# Designing a minibinder for an Aminobacterium acylneuraminate cytidylyltransferase family protein

Target sequence: MNCVAVIPARGGSKGVHRKNMRMLNGRPLVGWTIDAALKSKYITHCVLSTDDDEIAEYGRSWGIDIVVRPSYLAEDTTPTAPVVSHVIESLGTDYQGNYEIVLLQPTSPLRTFRQIDECISETRARRMECAVSLTETDHTPYKTLVEEKGKLLPLMGQEYFEMPRQKLPKTWRINGAIYYVNVALFLKTCKFVNFPFYPYIMGETSSIDIDNEFDLAYAEFLFSQLGKTDD

Starting binder: MKLIDLLAELLEKLPEGINLSVKVIDSEGRHFQYLLDKKKKGKTMKHIKEVNPELAKKKVKSVEVDPENPDIVYVYLE

Predicted starting complex, target first:
Amino acid sequence: MNCVAVIPARGGSKGVHRKNMRMLNGRPLVGWTIDAALKSKYITHCVLSTDDDEIAEYGRSWGIDIVVRPSYLAEDTTPTAPVVSHVIESLGTDYQGNYEIVLLQPTSPLRTFRQIDECISETRARRMECAVSLTETDHTPYKTLVEEKGKLLPLMGQEYFEMPRQKLPKTWRINGAIYYVNVALFLKTCKFVNFPFYPYIMGETSSIDIDNEFDLAYAEFLFSQLGKTDD
Amino acid sequence: MKLIDLLAELLEKLPEGINLSVKVIDSEGRHFQYLLDKKKKGKTMKHIKEVNPELAKKKVKSVEVDPENPDIVYVYLE
């Protein structure tokens, strides 16, 4: 079974200048995701989608294929699904029939190849066409307020505000680290999250997502602790 | 045997319509991946020589076919 990793890495960024090329523990941010993808025993083809020449050259140094995306697919507001559709189109009929896509975002540098492999193997064993990585929420949405037309309203309902945490439903969030989908299903729905999906649970540390300078500094700290604990 | 020579030999013997994923691991544990495709012959060879010429010259220590996927080959460098 062909399993294609898609790594979307545009040159522009808002929270961290040149985010994908920022050094993290001696390697550009995107490099951690490339490394994890190449260590996977299930990923047969790794593709880096980028609009940026420097990112493209970096990806080529790993031997992987580069899909150069047009500028309209590299804007701050560009959804990820069209980017992956563009990669699928670029692969053409060489990947005829049924194959799998694993979307790996560079902003999850601590997601490991073991997690990728476990997610893929468990989803296949269950004969499921979709998997999404999740982590437990820190802050329950049941005690969250939403602002609507200048008013604060309960997100879930006022009855939850006084409930002890043990009586509230357990909640999970999509951490963005692994999306796994059958290509035929993706082409049909244009979605990475399709019900039913295999919920691949990840811990808080491996779920870190790089949005700003603090996240990057925290990731640097986490890498320094791995070297010291080395177990 | 150099990595580039092994890749050329694999490409020459590769049946048409078959893609071979060559996963290269150097002596420092760094991972590289080259997709061999008979229809695009020469493109991969040109790519590695232009982008990663020092890797292309490295000597092959061992070659292993993935026991579960014959379309994946592991190449360990000296």

All structures and outcomes here are computed predictions, not measurements.

## Step 1: S21->K, Q33->M, D37->W

Binder S21 and Q33 hydrogen-bond to the target's T44 backbone, while binder D37 sits near the like-charged target D94. Flag on these mutations: a large predicted affinity loss.

M33 keeps its backbone pairing with target W62, but the bonds to T44 disappear, and W37 only grazes D94. Losing those bonds probably outweighs any relief from repulsion.

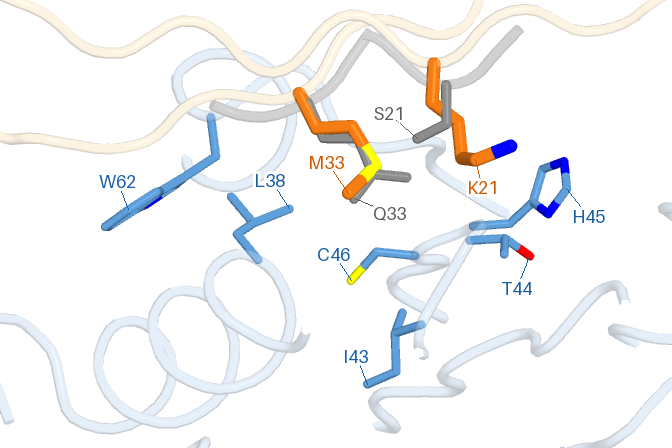
Q33->M and S21->K near target L38, T44 and W62, with old side chains gray, new ones orange and target residues blue. The close-ups each come from a single predicted structure, whose polar contacts are dashed; the discussion ignores those that don't recur across predictions.

## Step 2: K23->S, H31->A, Y34->N

Binder K23 hydrogen-bonds to the backbone of target S40 and I43, H31 rests on target L38 and K39, and Y34 covers target G63. Once these mutations are introduced, predicted binding becomes much weaker.

The binder cannot be placed reliably. All three side chains shrink, plausibly sacrificing both reach and packing.

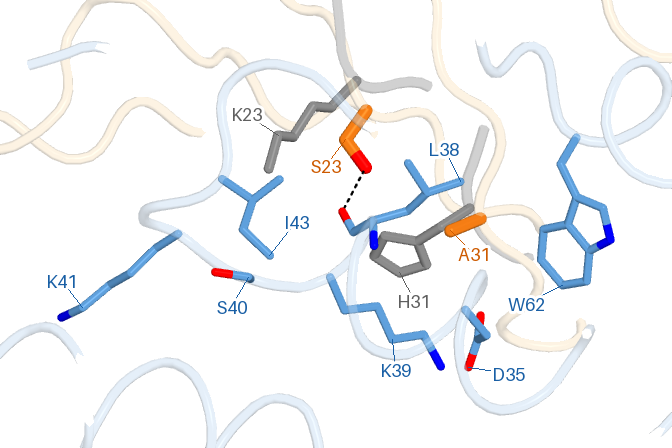
H31->A and K23->S beside target L38, K39, S40 and I43.

## Step 3: F32->Q, K40->E

Binder F32 lies against target W62, and binder K40 forms a salt bridge with target D94. For predicted binding, this pair is very harmful.

No dependable pose emerges. Glutamine offers W62 a more polar partner and glutamate would repel D94, so either could be responsible.

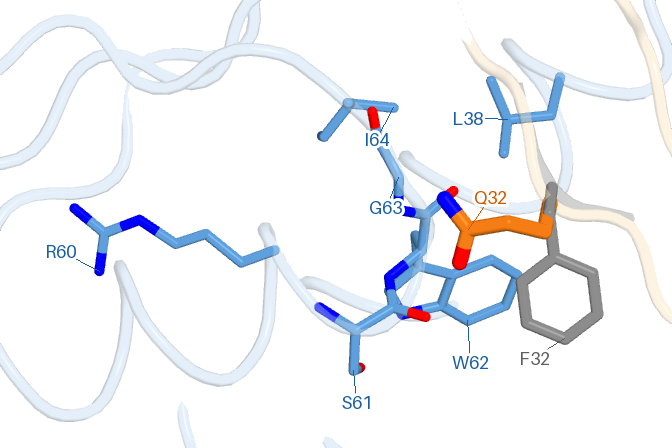
F32->Q near target S61, W62 and G63, with the variant laid onto the earlier design's pose.

## Step 4: S21->R, F32->M, H47->E

Binder S21 bonds to target T44, F32 contacts target W62, and H47, in the second helix, leans on target R60. The variant's predicted binding falls far below the best design so far.

Its placement is again uncertain. As in step 1, a long cation replaces the small serine and may fit poorly, though neither step isolates it.

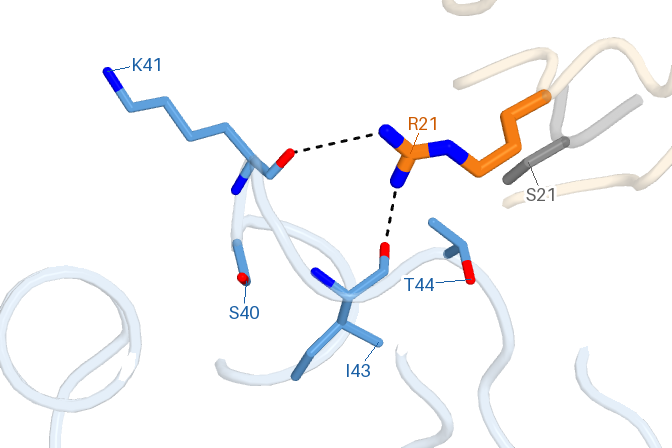
S21->R beside target S40, K41, I43 and T44.

## Step 5: H31->Y, K40->R

Binder H31 touches target L38 and K39, and binder K40 pairs with target D94. The predicted verdict: stabilizing for binding. This becomes the best design so far.

Y31 meets the same residues, while R40 pairs with target D65 instead. The larger ring may cover the leucine and the lysine's hydrocarbon stem better, and arginine's broad charged group suits a carboxylate. Either may supply the gain.

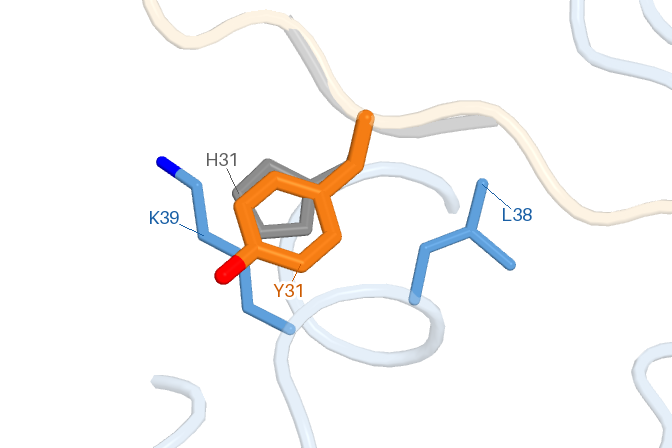
H31->Y against target L38 and K39.

## Step 6: N19->G, Y34->W

Binder loop residue N19 skims target D94 and Y95, and Y34 sits over target G63. Judged against the best design so far, the pair confers diminished predicted binding.

W34 still covers G63, and G19 merely brushes target M1. The contacts explain little, though glycine could loosen the loop or tryptophan fit less neatly.

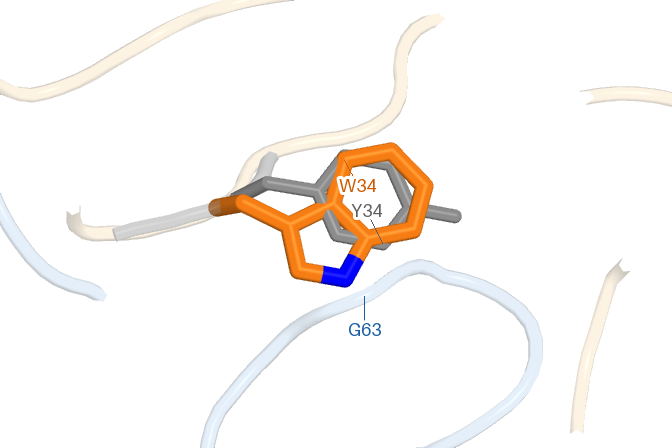
Y34->W over target G63.

## Step 7: Q33->D, I72->V

Binder Q33 packs against target L38 and hydrogen-bonds to the backbones of target T44 and W62. Binder I72 also touches T44. Flag on this pair: a steep predicted drop in affinity.

The pose becomes unreliable. Aspartate is shorter than glutamine and cannot donate a side-chain hydrogen bond, which may suit this backbone-lined site poorly. Valine also offers less packing surface.

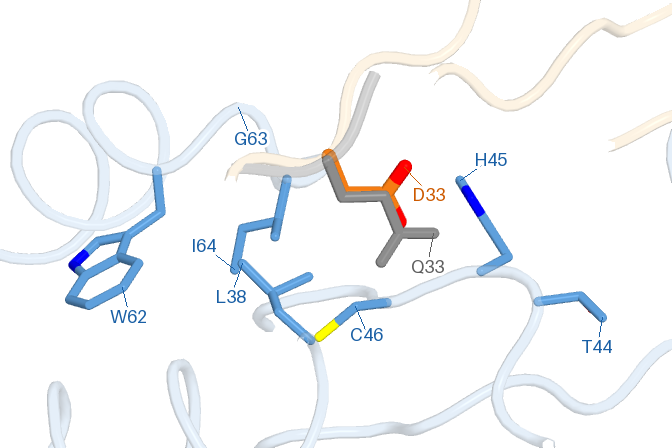
Q33->D among target L38, T44, C46 and W62.

## Step 8: K23->R, Y34->M

Binder K23 now bonds to the backbone of target L38, S40 and I43, and Y34 rests on target G63. With these mutations in place, the binder is predicted to be far weaker.

R23 misses S40, M34 has no consistent partner, and binder Q33 shifts its bond from target T44 to C46. Lysine's compact tip may fit the backbone oxygens better, but the lost ring could matter too.

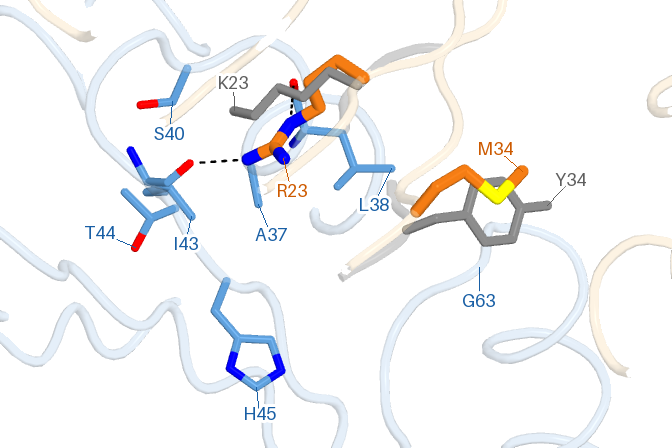
K23->R and Y34->M near target L38, S40, I43 and G63.

## Step 9: K23->I, G29->D

Binder K23 engages that same stretch of target backbone, while G29 lightly touches target K39. For modelled binding, these mutations are severely detrimental.

I23 only grazes target L38, D29 finds no partner, and binder K39 loses its salt bridge to target D94. Isoleucine's side chain cannot hydrogen-bond, a likely contributor.

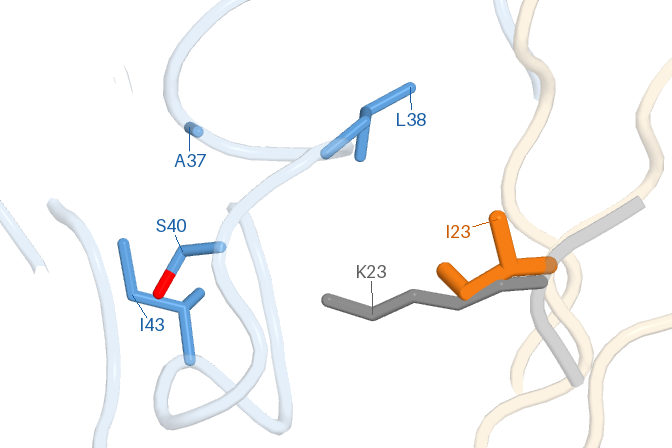
K23->I beside target A37, L38, S40 and I43.

## Step 10: Y31->N, Y34->F

Binder Y31 lies on target L38 and K39, and Y34 on target G63. This variant's predicted binding trails the best design so far by a wide margin.

Both replacements keep the same partners. Less ring surface at 31 or the missing hydroxyl at 34 could matter, but the contacts leave the loss unexplained.

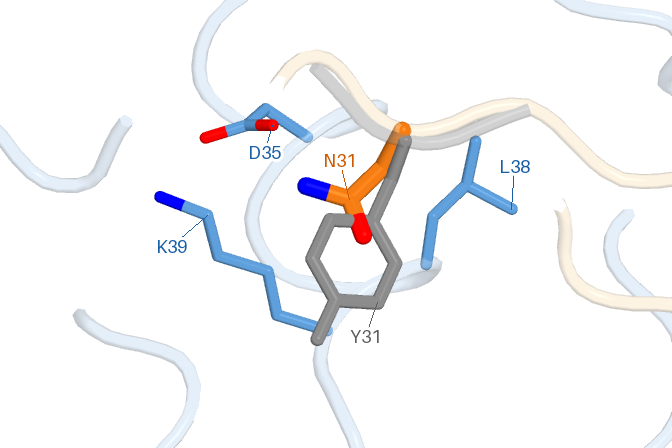
Y31->N near target D35, L38 and K39.

## Step 11: Y34->D, Y74->R

Binder Y34 covers target G63, and Y74, on the fourth strand, brushes target S40 and K41. The computed verdict: destabilizing for binding.

R74 gains a hydrogen bond to the S40 backbone, but D34 loses contact and binder Q33 releases target T44. Glycine leaves a flat patch that a ring probably covers better than a short carboxylate.

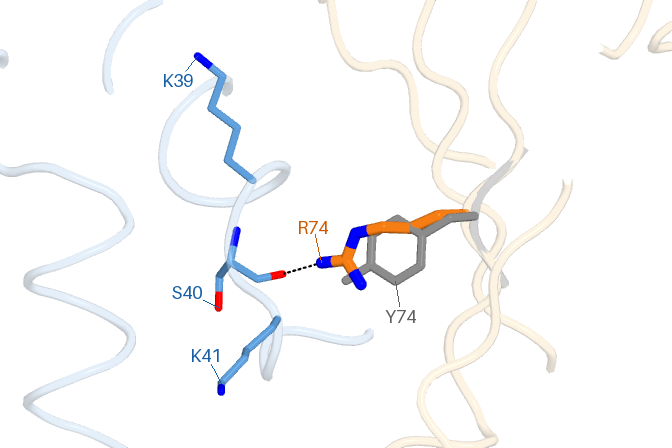
Y74->R beside target K39, S40 and K41.

## Step 12: D66->M, E68->D

In a binder loop, D66 grazes target K41 and E68 has no lasting contact. Against the best design so far, the pair confers essentially no change in predicted binding and is not kept.

Neither replacement engages the target, so this loop seems to contribute little in this design.

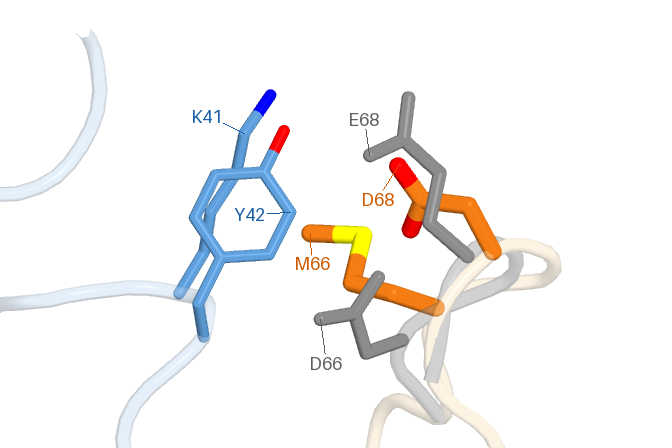
E68->D and D66->M near target K41 and Y42.

## Step 13: Y31->N, D66->E

Binder Y31 rests on target L38 and K39, and D66 is just within reach of target K41. Flag on this pair: little predicted effect on affinity. It is not carried forward.

N31 keeps its packing and hydrogen-bonds to target D35, while the longer E66 settles against K41. This points toward Y34->F as the problem in step 10, unless E66 is compensating here.

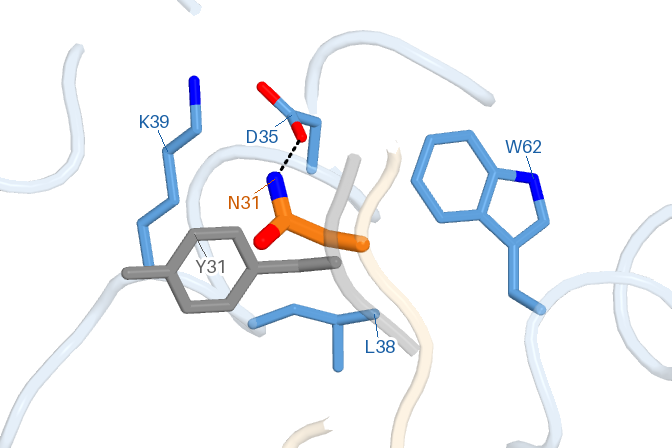
Y31->N among target D35, L38, K39 and W62.

## Step 14: F32->M, Y74->E

Binder F32 contacts target W62, and Y74 skims target S40 and K41. Once these mutations are made, predicted binding weakens sharply.

M32 still meets W62, while E74 makes no stable contact. Flexible methionine may pack less well, or removing Y74 may disturb the binder's sheet. The contacts do not settle it.

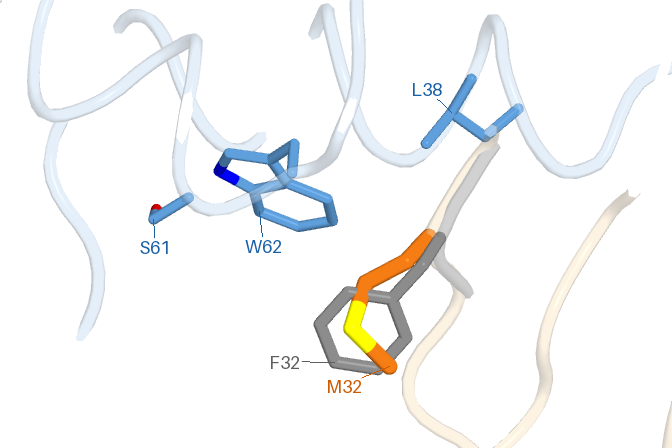
F32->M beside target L38, S61 and W62.

## Step 15: L35->F, H47->N, D66->N

Binder L35 touches target H45, H47 packs against target R60 and bonds to its backbone, and D66 grazes target K41. For predicted binding, the combination is beneficial, and it becomes the best design so far.

F35 spreads across target T44, H45 and Y95, N66 bonds to the K41 backbone, and binder Q33 adds a bond to the target's C46 backbone. N47 retains only faint contact. Broader aromatic packing and the new bonds plausibly explain the gain together.

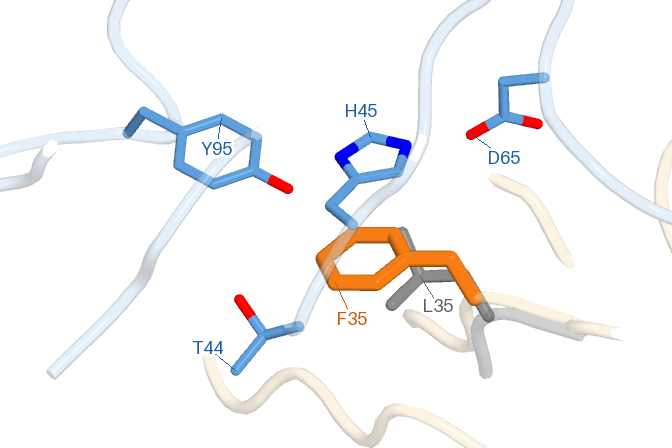
L35->F among target T44, H45, D65 and Y95.

## Step 16: F32->V, K39->S

Binder F32 now touches target S61 and W62, and binder K39 forms a salt bridge with target D94. The variant's predicted binding parallels the best design so far, which stays in place.

V32 still meets W62, while S39 gives up the salt bridge. Neither that ring nor that ion pair appears essential here.

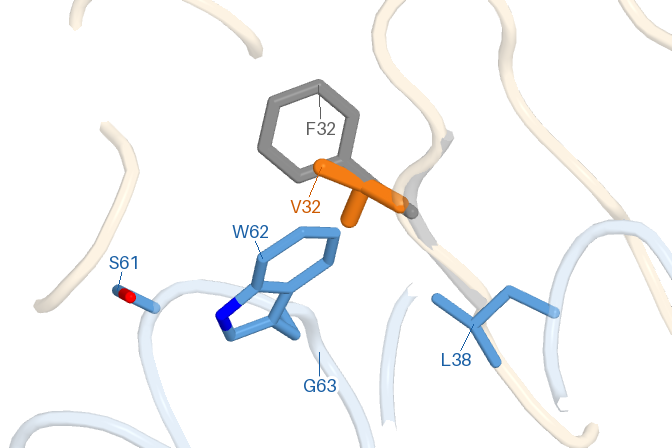
F32->V near target L38, S61, W62 and G63.

## Step 17: R30->N, F32->Y

Binder R30 and F32 both lean on target W62, with F32 also reaching S61. The predicted verdict is neutral for binding, and the pair is set aside.

N30 loses contact, while Y32 stays on W62. Position 32 seems to accept different shapes that preserve this packing, although the methionine variants show that this alone guarantees nothing.

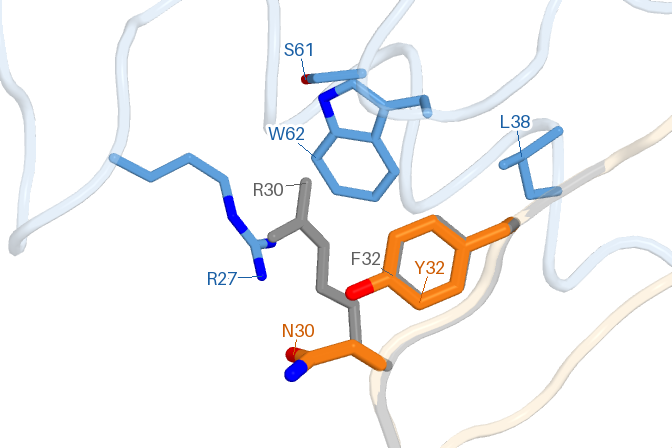
F32->Y and R30->N near target R27, L38, S61 and W62.

## Step 18: G42->D, A56->G

Binder G42 and A56, in the second and third helices, make no persistent target contact. Judged against the best design so far, the pair confers improved predicted binding and is kept.

Neither new residue touches the target, but binder N47 and N52 gain hydrogen bonds to the target's R60 backbone, while V51 leaves target S61. Any benefit is probably indirect, perhaps a small repositioning of the helices.

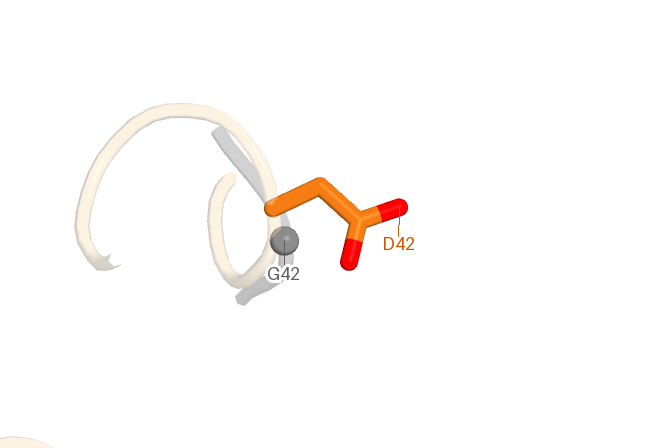
G42->D, with no target residue close enough to be drawn.

## The resulting design

The best design overall carries H31->Y, L35->F, K40->R, G42->D, H47->N, A56->G and D66->N. It is predicted to bind far better than the starting binder, with a confidently modelled interface.

Final binder: MKLIDLLAELLEKLPEGINLSVKVIDSEGRYFQYFLDKKRKDKTMKNIKEVNPELGKKKVKSVEVNPENPDIVYVYLE

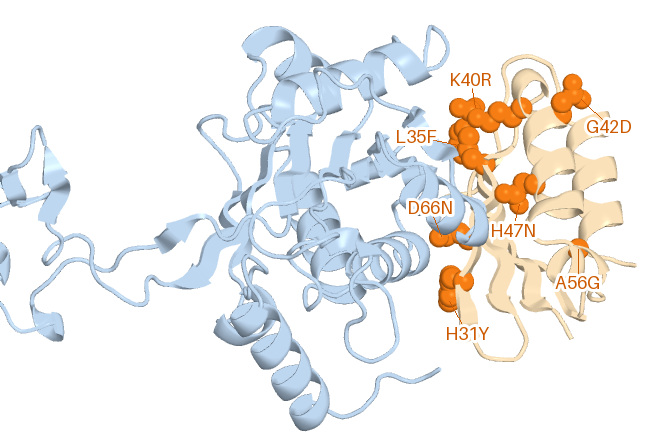
The whole final complex, with the target pale blue, the binder pale orange and side chains that differ from the start as orange spheres.

## What this target wants

The predictions favor hydrogen bonds to the target's exposed backbone. On the binder, that means a small hydroxyl at 21 for target T44, lysine at 23 for target L38, S40 and I43, and glutamine at 33 for target T44 and C46, with its own backbone paired to W62. Asparagines at 47, 52 and 66 add bonds to target R60 and K41.

Around these, the predictions favor packing from binder Y34 over target G63, F35 across target T44, H45 and Y95, and I72 on target Y42 and T44. Binder R40 supplies a positive charge for target D65. There is more latitude at binder 31, where tyrosine or asparagine can meet target L38 and K39, and at 32, where phenylalanine, tyrosine or valine can meet target W62.

The predictions argue against replacing binder S21, K23, Q33, Y34 or Y74, even conservatively where that was tried, and against a negative charge at 40. Every variant with such a change fares worse, but each carries other mutations too, so these preferences remain inferences.